# Side-chain substitutions in a minibinder against SufE

The surface this binder covers is a patch of helices and adjoining loops, where a tyrosine and several aliphatic side chains lie among charged ones. It belongs to SufE from Verrucomicrobiota, a protein associated with Fe-S metabolism. Every structure and binding outcome here is a computed prediction, not a laboratory measurement.

Target sequence: MSLAEKQSTLVEEIMLIPDAYERLGHIVELGKNADGLSEDLRIDTFKIEGCMSQLWVVPEFKDGLCYFRSESDSAIVKGIASLLCTFYSEAKPEEILANDASFLGEVGITQHLSPNRRNGLSRIVESVQRFAESCLAGS

Starting binder, 83 residues: MSKYEKKLEKLKKAFRGDIKVAEELIQDFDNEELKQLAQDLADYQREFLKDPEKYSLKELKETHKKALEMIESINKVLAKENQ

Here is the predicted structure of the unmutated complex.
């Protein structure tokens, strides 16, 4: 499934919930139910720097595809990070570099978050794309 | 289950879920009007949950309607582009 197809599916599923408060509840639930990171992976190597949130992203490159997992101290941030990890996982580095996850604006949640939380989410995309760049440089 | 018992259990479940969302809103959002509305909703719903069985069926319906009005106020702020 292409990133464009994944984007459309993710947005469609969330926007089927017409009530904004209920959509927030859905995102909080995603954070609660997402597989997180074991404590041995919650280390500085994987920590997203430059924000006050506790936020980790673990990348992996396997068989030509990238995979991402995340953890956060905020249920909303963890829910959105889980969406980003799902969006970018099982994708070629080239595809990742071509897509900035603009679909988050369509969900209508991120503009209301505190600057600290929004900054953390932006840094996830930066981290994912930097990892993808490193995969191409090593090819 | 009676009509009353069905309504009571439904409202209790809905309010517990709503309160969790309100707490996340207060923690993570940067809008004082939104935070105050979320706090008001959570306070209202917590008060109900202290002794939900004291309310009549009519009062359950009124409580449900009030909570929905409070959520609608939150939704209006969430819909604004210039928060």
């Amino acid at each position: 499934m292409s990133l464009a197809e994944k984007q459309s599916t993710l947005v469609e599923e969330i926007m089927l919930i017409p009530d904004a408060y209920e959509r927030l509840g859905h995102i909080v639930e995603l954070g609660k139910n997402a597989d997180g990171l074991s404590e041995d992976l919650r280390i500085d190597t994987f920590k997203i720097e430059g924000c006050m949130s506790q936020l980790w992203v673990v990348p992996e490159f396997k068989d030509g595809l990238c995979y991402f997992r995340s953890e956060s101290d905020s249920a909303i941030v963890k829910g959105i990070a889980s969406l980003l990890c799902t969006f970018y996982s099982e994708a070629k580095p080239e595809e990742i570099l071509a897509n900035d996850a603009s679909f988050l604006g369509e969900v209508g949640i991120t503009q209301h978050l505190s600057p600290n939380r929004r900054n953390g989410l932006s840094r996830i995309v930066e981290s994912v794309q930097r990892f993808a760049e490193s995969c191409l440089a090593g090819s | 289950m009676s009509k009353y018992e069905k309504k009571l259990e439904k409202l209790k479940k809905a309010f517990r879920g709503d309160i969790k969302v309100a707490e996340e809103l207060i923690q993570d959002f940067d809008n004082e009007e939104l935070k105050q509305l979320a706090q008001d909703l959570a306070d209202y719903q917590r008060e109900f949950l202290k002794d939900p069985e004291k309310y009549s069926l009519k009062e359950l319906k009124e409580t449900h309607k009030k909570a929905l009005e409070m959520i609608e106020s939150i939704n209006k702020v969430l819909a604004k582009e210039n928060q």

The binder's first and third helices initially gather around target Tyr21 and Leu24, while the loop after its first helix lies against target His112 to Pro115. Each candidate is built on, and compared with, the best design so far: the incumbent.

## Glutamine in place of Asn75

Would this substitution be expected to mature affinity? No, predicted affinity falls sharply. Binder Asn75, in the third helix, hydrogen-bonds to target Asp19 and the backbone of target Tyr21. The candidate has no reliable docking arrangement; in this setting, a longer side chain may misplace the amide.

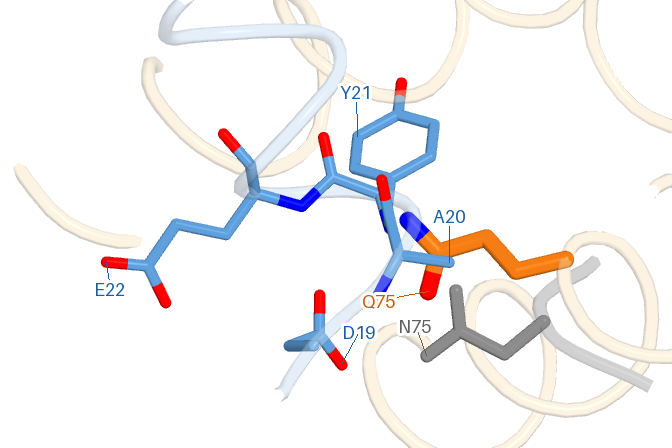
Glutamine (orange) in place of Asn75 (gray), overlaid on the earlier pose, with target Asp19 and Tyr21 (blue). Throughout, dashed lines are the polar contacts of just the one model drawn; the text follows the consensus of the predictions, so the two can differ.

## Arginine in place of Asn75

What is the verdict on arginine here? It is predicted to be strongly detrimental. Arginine could in principle pair with target Asp19, but no credible complex emerges. The starting arrangement seems to suit asparagine's short reach.

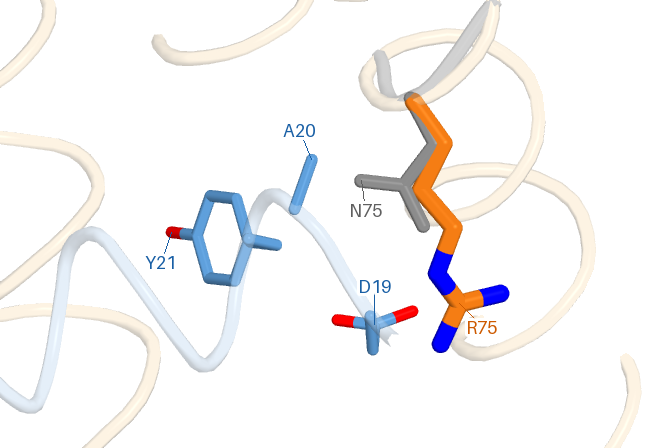
Arginine in place of Asn75, overlaid on the earlier pose, with target Asp19 and Tyr21.

## Glutamates in place of Asp30 and Leu78

Does this pair damage the interface? Yes, predicted binding suffers badly, and the binder's placement becomes uncertain. In the incumbent, loop residue Asp30 bonds backbone to backbone with target His112, and third-helix Leu78 rests against target Ala20, Leu24 and His112. Burying a charge there could be costly, but either substitution may be responsible.

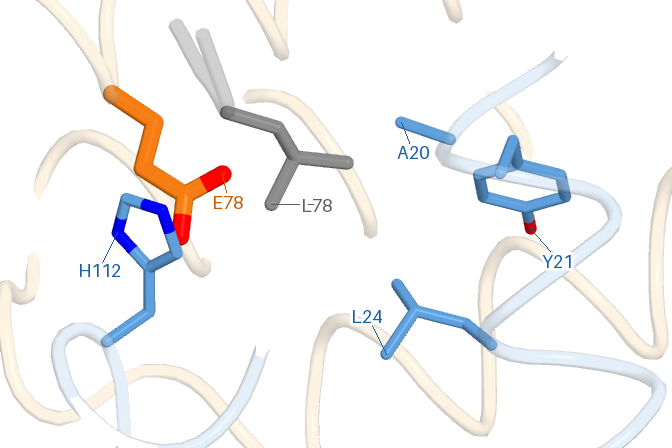
Glutamate in place of Leu78, overlaid on the earlier pose, with target Ala20, Leu24 and His112.

## Leucine in place of Lys20

Would leucine count as an affinity-maturing change? Yes, predicted affinity rises greatly. Binder Lys20, in the first helix, sits near target Lys32. Leucine removes that pairing of like charges, probably the main benefit, and nestles against target Val28.

The binder also shifts. Its Arg16 gains a salt bridge to target Glu29, while its Asp18 comes against the similarly charged target Glu22. Binder Leu25 leaves target Leu24, and binder Asp28 loses hydrogen bonds to target Ser74 and Ser114. This candidate becomes the incumbent.

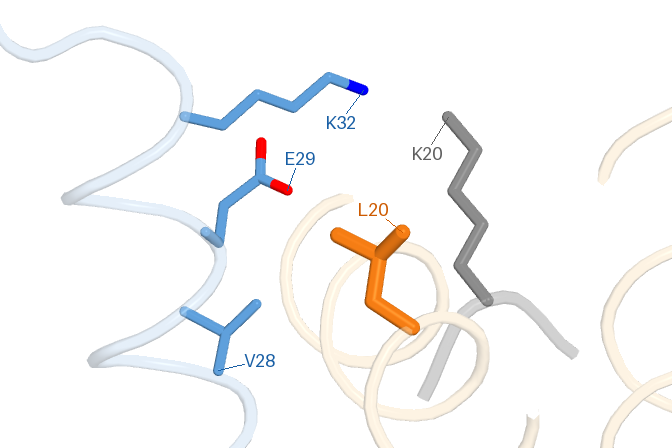
Leucine in place of Lys20, with target Val28, Glu29 and Lys32.

## Arginine in place of Lys13, glutamine in place of Asn75

How does this combination fare? It is predicted to be highly detrimental. In the shifted incumbent, first-helix Lys13 only grazes target Glu29, and Asn75 hydrogen-bonds to target His112. Both substitutions conserve chemistry, yet no dependable pose results, and the contacts do not say why.

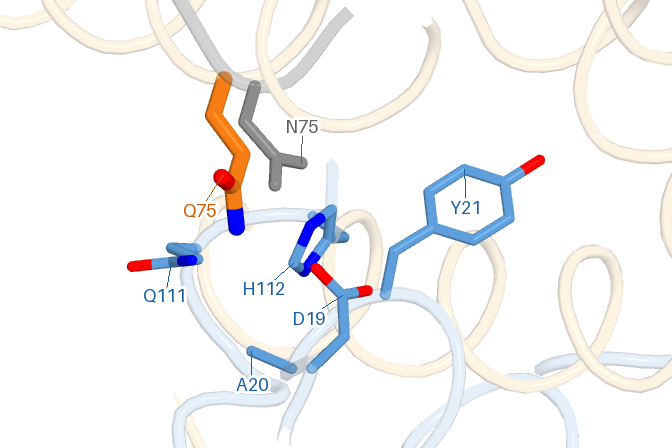
Glutamine in place of Asn75, overlaid on the earlier pose, with target Tyr21 and His112.

## Glutamine in place of Gly17

Does adding this side chain harm the interface? Yes, modelled binding suffers greatly. Both residues merely brush target Gly25 and Glu29 from the first helix, with glutamine also approaching target Lys32. Binder Leu25 gains packing on target Tyr21 and binder Asn75 bonds to target Asp19, but binder Arg16 loses its salt bridge and binder His64 its hydrogen bond to target Glu22. Glycine may let the helix sit closer.

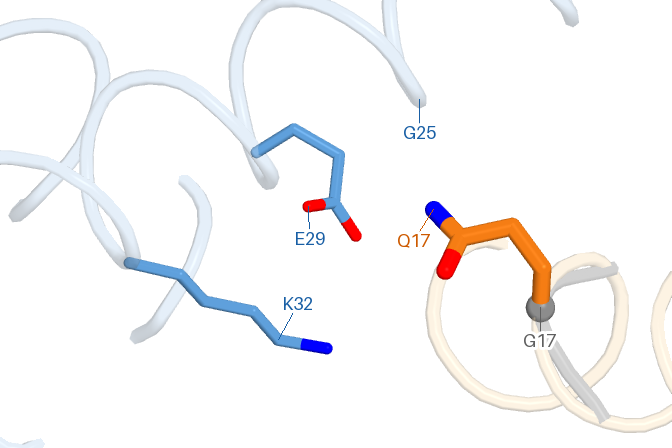
Glutamine in place of Gly17, with the old binder overlaid on the new pose beside target Gly25, Glu29 and Lys32.

## Methionine in place of Phe29

Is methionine expected to mature affinity? No, computed affinity erodes steeply. Either side chain lies against target Ser114, so the contacts leave the loss unexplained. The rigid ring might support the binder's loop better than a flexible chain does.

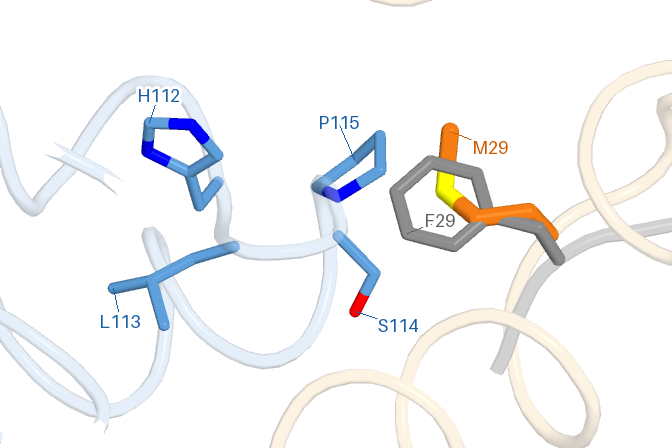
Methionine in place of Phe29, with target His112 to Pro115.

## Valine in place of Glu24, glycine in place of Leu78

What is the verdict on these smaller residues? They are predicted to be very detrimental, leaving no convincing complex. First-helix Glu24 hydrogen-bonds to target Ser74, touches target Ile76 and forms a salt bridge with target Arg117; binder Leu78 leans on target His112. Valine lacks the polar tip, while glycine removes packing and can loosen a helix. Their effects cannot be separated.

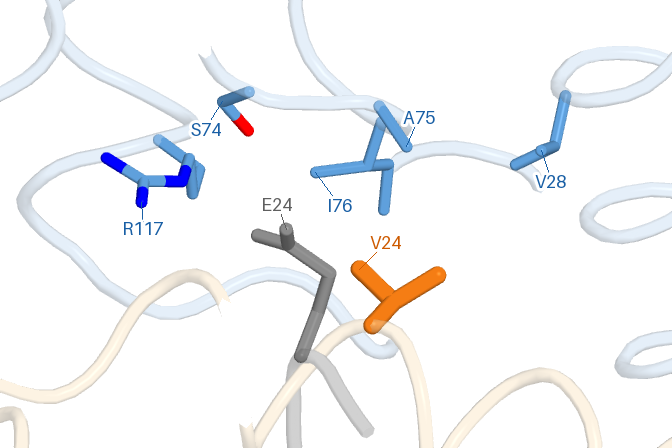
Valine in place of Glu24, with target Ser74, Ile76 and Arg117.

## Methionine in place of Ala22, tyrosine in place of Glu24

Do these larger residues damage the interface? Yes, predicted binding suffers severely, with no trustworthy pose. The backbone of first-helix Ala22 hydrogen-bonds to target Tyr21, and binder Glu24 reaches target Ser74 and Arg117. Added bulk at either position could obstruct this close approach.

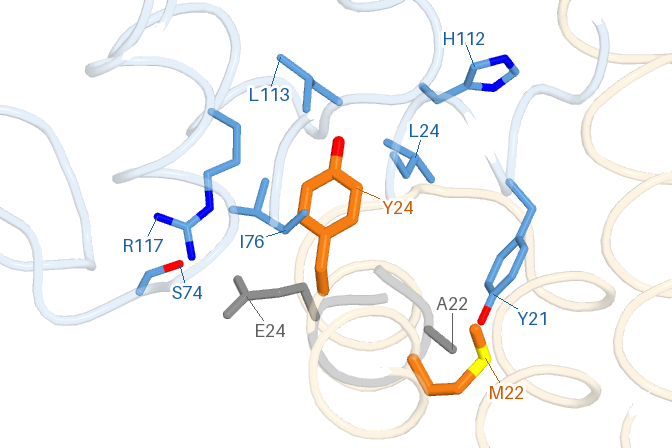
Methionine in place of Ala22 and tyrosine in place of Glu24, with target Tyr21, Ser74 and Arg117.

## Serine in place of Asp18, glutamine in place of Asn75

Would this pair be considered affinity-maturing? Yes, predicted affinity improves. In the first helix, serine keeps Asp18's backbone hydrogen bond and packing with target Tyr21, without placing a negative charge beside target Glu22. Binder Gln75 keeps the bond to target His112, although binder Ile71 and Ile74 lose packing on target Glu22 and Tyr21, respectively.

Relieved repulsion is a plausible explanation, especially as earlier Gln75 candidates fared poorly, but serine is never tested alone. Both substitutions pass into the new incumbent.

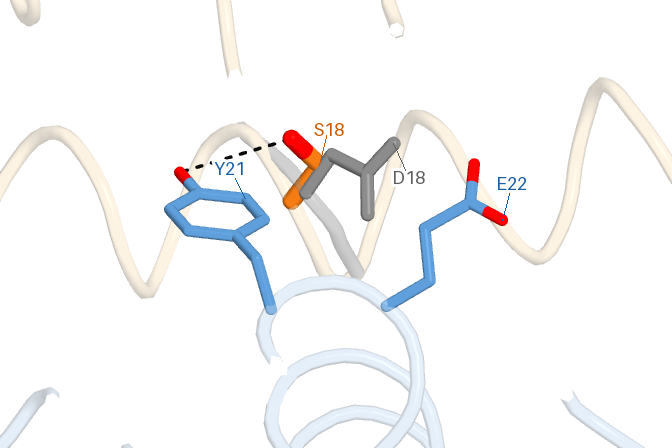
Serine in place of Asp18, with target Tyr21 and Glu22.

## Alanine in place of Leu20, glutamine in place of Glu24

What is the verdict here? The prediction is about neutral, so the incumbent stays. Alanine scarcely reaches target Val28. Glutamine still touches target Ile76 but gives up the bonds to target Ser74, Ala75 and Arg117. Elsewhere, binder Gln75 bonds to target Asp19 and binder Arg16 nears target Lys32. Unless these changes offset each other, neither leucine's bulk nor glutamate's charge seems essential.

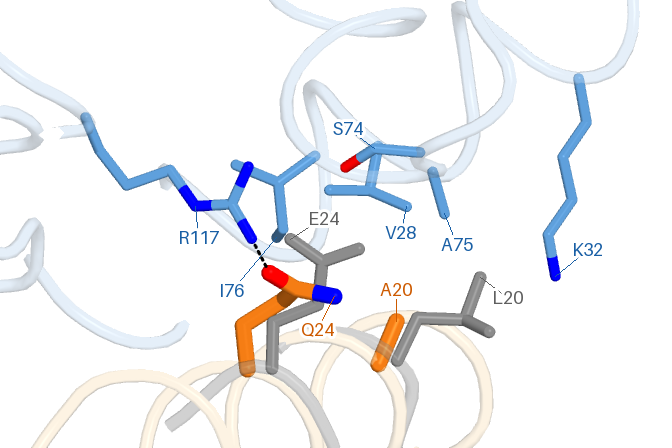
Alanine in place of Leu20 and glutamine in place of Glu24, with target Val28, Ser74 and Arg117.

## Isoleucine in place of Asp28

Does isoleucine hurt the interface? Yes, binding is predicted to suffer. Asp28, at the end of the first helix, touches target Ser114 and forms a salt bridge with target Arg117. Isoleucine retains only packing against the arginine. Binder Val21 newly meets target Val28, which apparently does not repay the lost charge pairing.

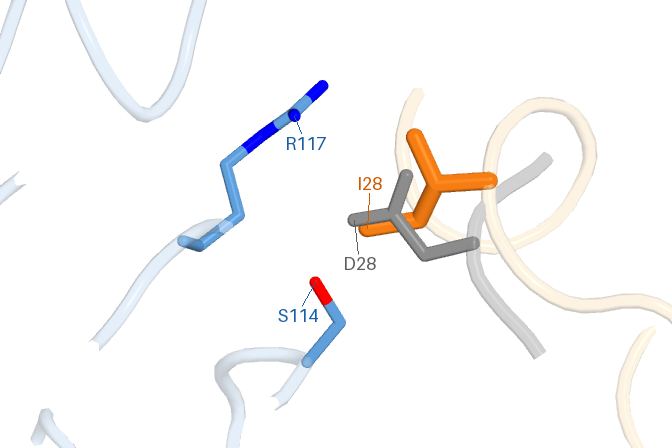
Isoleucine in place of Asp28, with target Ser114 and Arg117.

## Aspartate in place of Gln27

Would aspartate be expected to mature affinity? No, predicted affinity stays roughly flat, and the incumbent remains. First-helix Gln27 only skims target Arg117, and aspartate makes no lasting contact. An opposite charge probably helps little unless it reaches its partner.

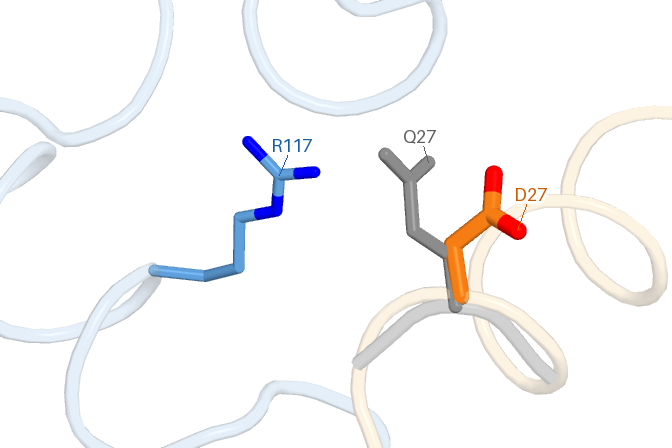
Aspartate in place of Gln27, with target Arg117.

## Histidine in place of Arg16, tyrosine in place of His64

How does this pair fare? It is predicted to be detrimental. Shorter and mostly uncharged, histidine loses the first helix's salt bridge to target Glu29. In the third helix, tyrosine keeps the hydrogen bond to target Glu22 and adds packing. Binder Gln75 bonds to target Asp19, but binder Leu68 loses contact with both acids. The missing salt bridge is a likely cause, though it is not isolated.

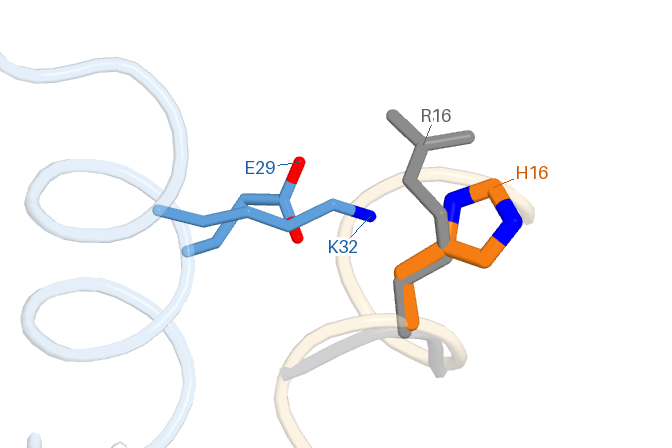
Histidine in place of Arg16, with target Glu29 and Lys32.

## Tryptophan in place of Ala22

Does tryptophan damage the interface? Yes, modelled binding suffers heavily. The ring lies against target Tyr21, but the backbone hydrogen bonds from binder positions 18 and 22 to that tyrosine vanish, as does binder Val21's packing on it. Despite new contacts from binder Val21 and Glu24 elsewhere, the bulk appears to dislodge the tyrosine from its seat.

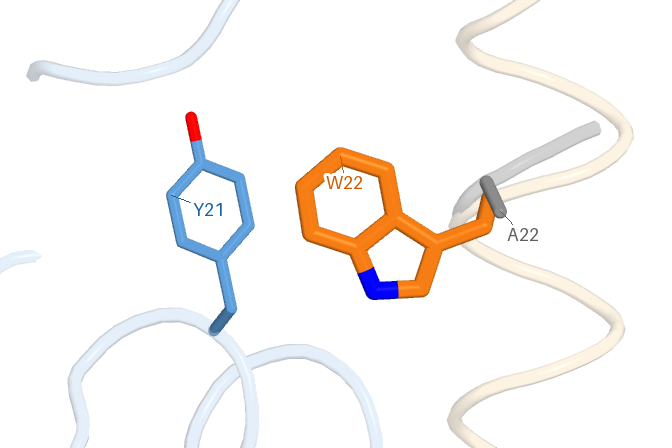
Tryptophan in place of Ala22, with target Tyr21.

## Phenylalanine in place of Val21

Would phenylalanine be an affinity-maturing change? No, predicted affinity drops sharply. First-helix Val21 fits against target Tyr21 and Leu24, whereas the candidate finds no reliable pose. The site is probably too tight for a ring.

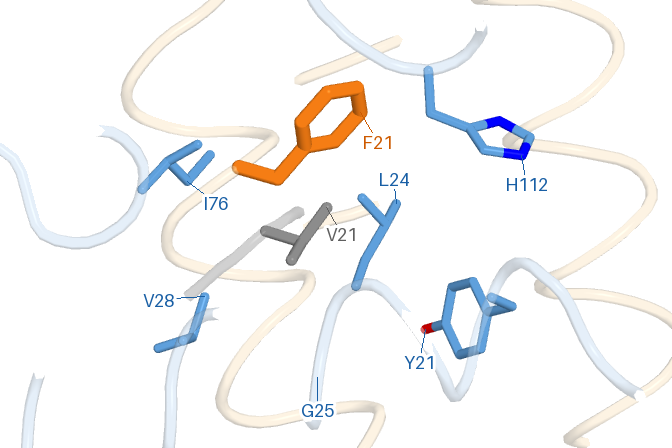
Phenylalanine in place of Val21, with target Tyr21, Leu24 and Val28.

## What this target wants from a binder

The best design carries serine in place of Asp18, leucine in place of Lys20 and glutamine in place of Asn75. Its modelled interface is confident, and it is predicted to bind far better than the start.

Final binder: MSKYEKKLEKLKKAFRGSILVAEELIQDFDNEELKQLAQDLADYQREFLKDPEKYSLKELKETHKKALEMIESIQKVLAKENQ

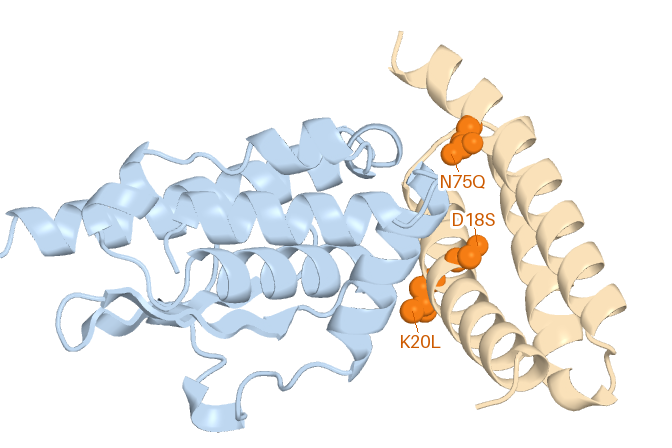
The final complex, with the target pale blue, the binder pale orange and the substituted side chains as orange spheres.

The predictions favor a close fit around target Tyr21, formed by binder Ser18, Val21, Ala22, Leu41 and Ile71. They prefer small side chains at binder positions 17, 21 and 22, and phenylalanine over methionine at 29.

Around that core, they favor an uncharged residue at binder position 20 and, less certainly, at 18. Binder Asp28 suits target Arg117, and binder Arg16 appears to suit target Glu29. Binder Glu24 ties into target Ser74, Ala75 and Arg117, though glutamine is tolerated alongside Ala20. Binder Leu78 and Gln75 meet target His112, with the glutamine faring well only in Ser18's company.

The models argue against like charges near target Lys32 and possibly Glu22, against replacing binder Asp28's acid with a hydrophobic group, and against crowding target Tyr21.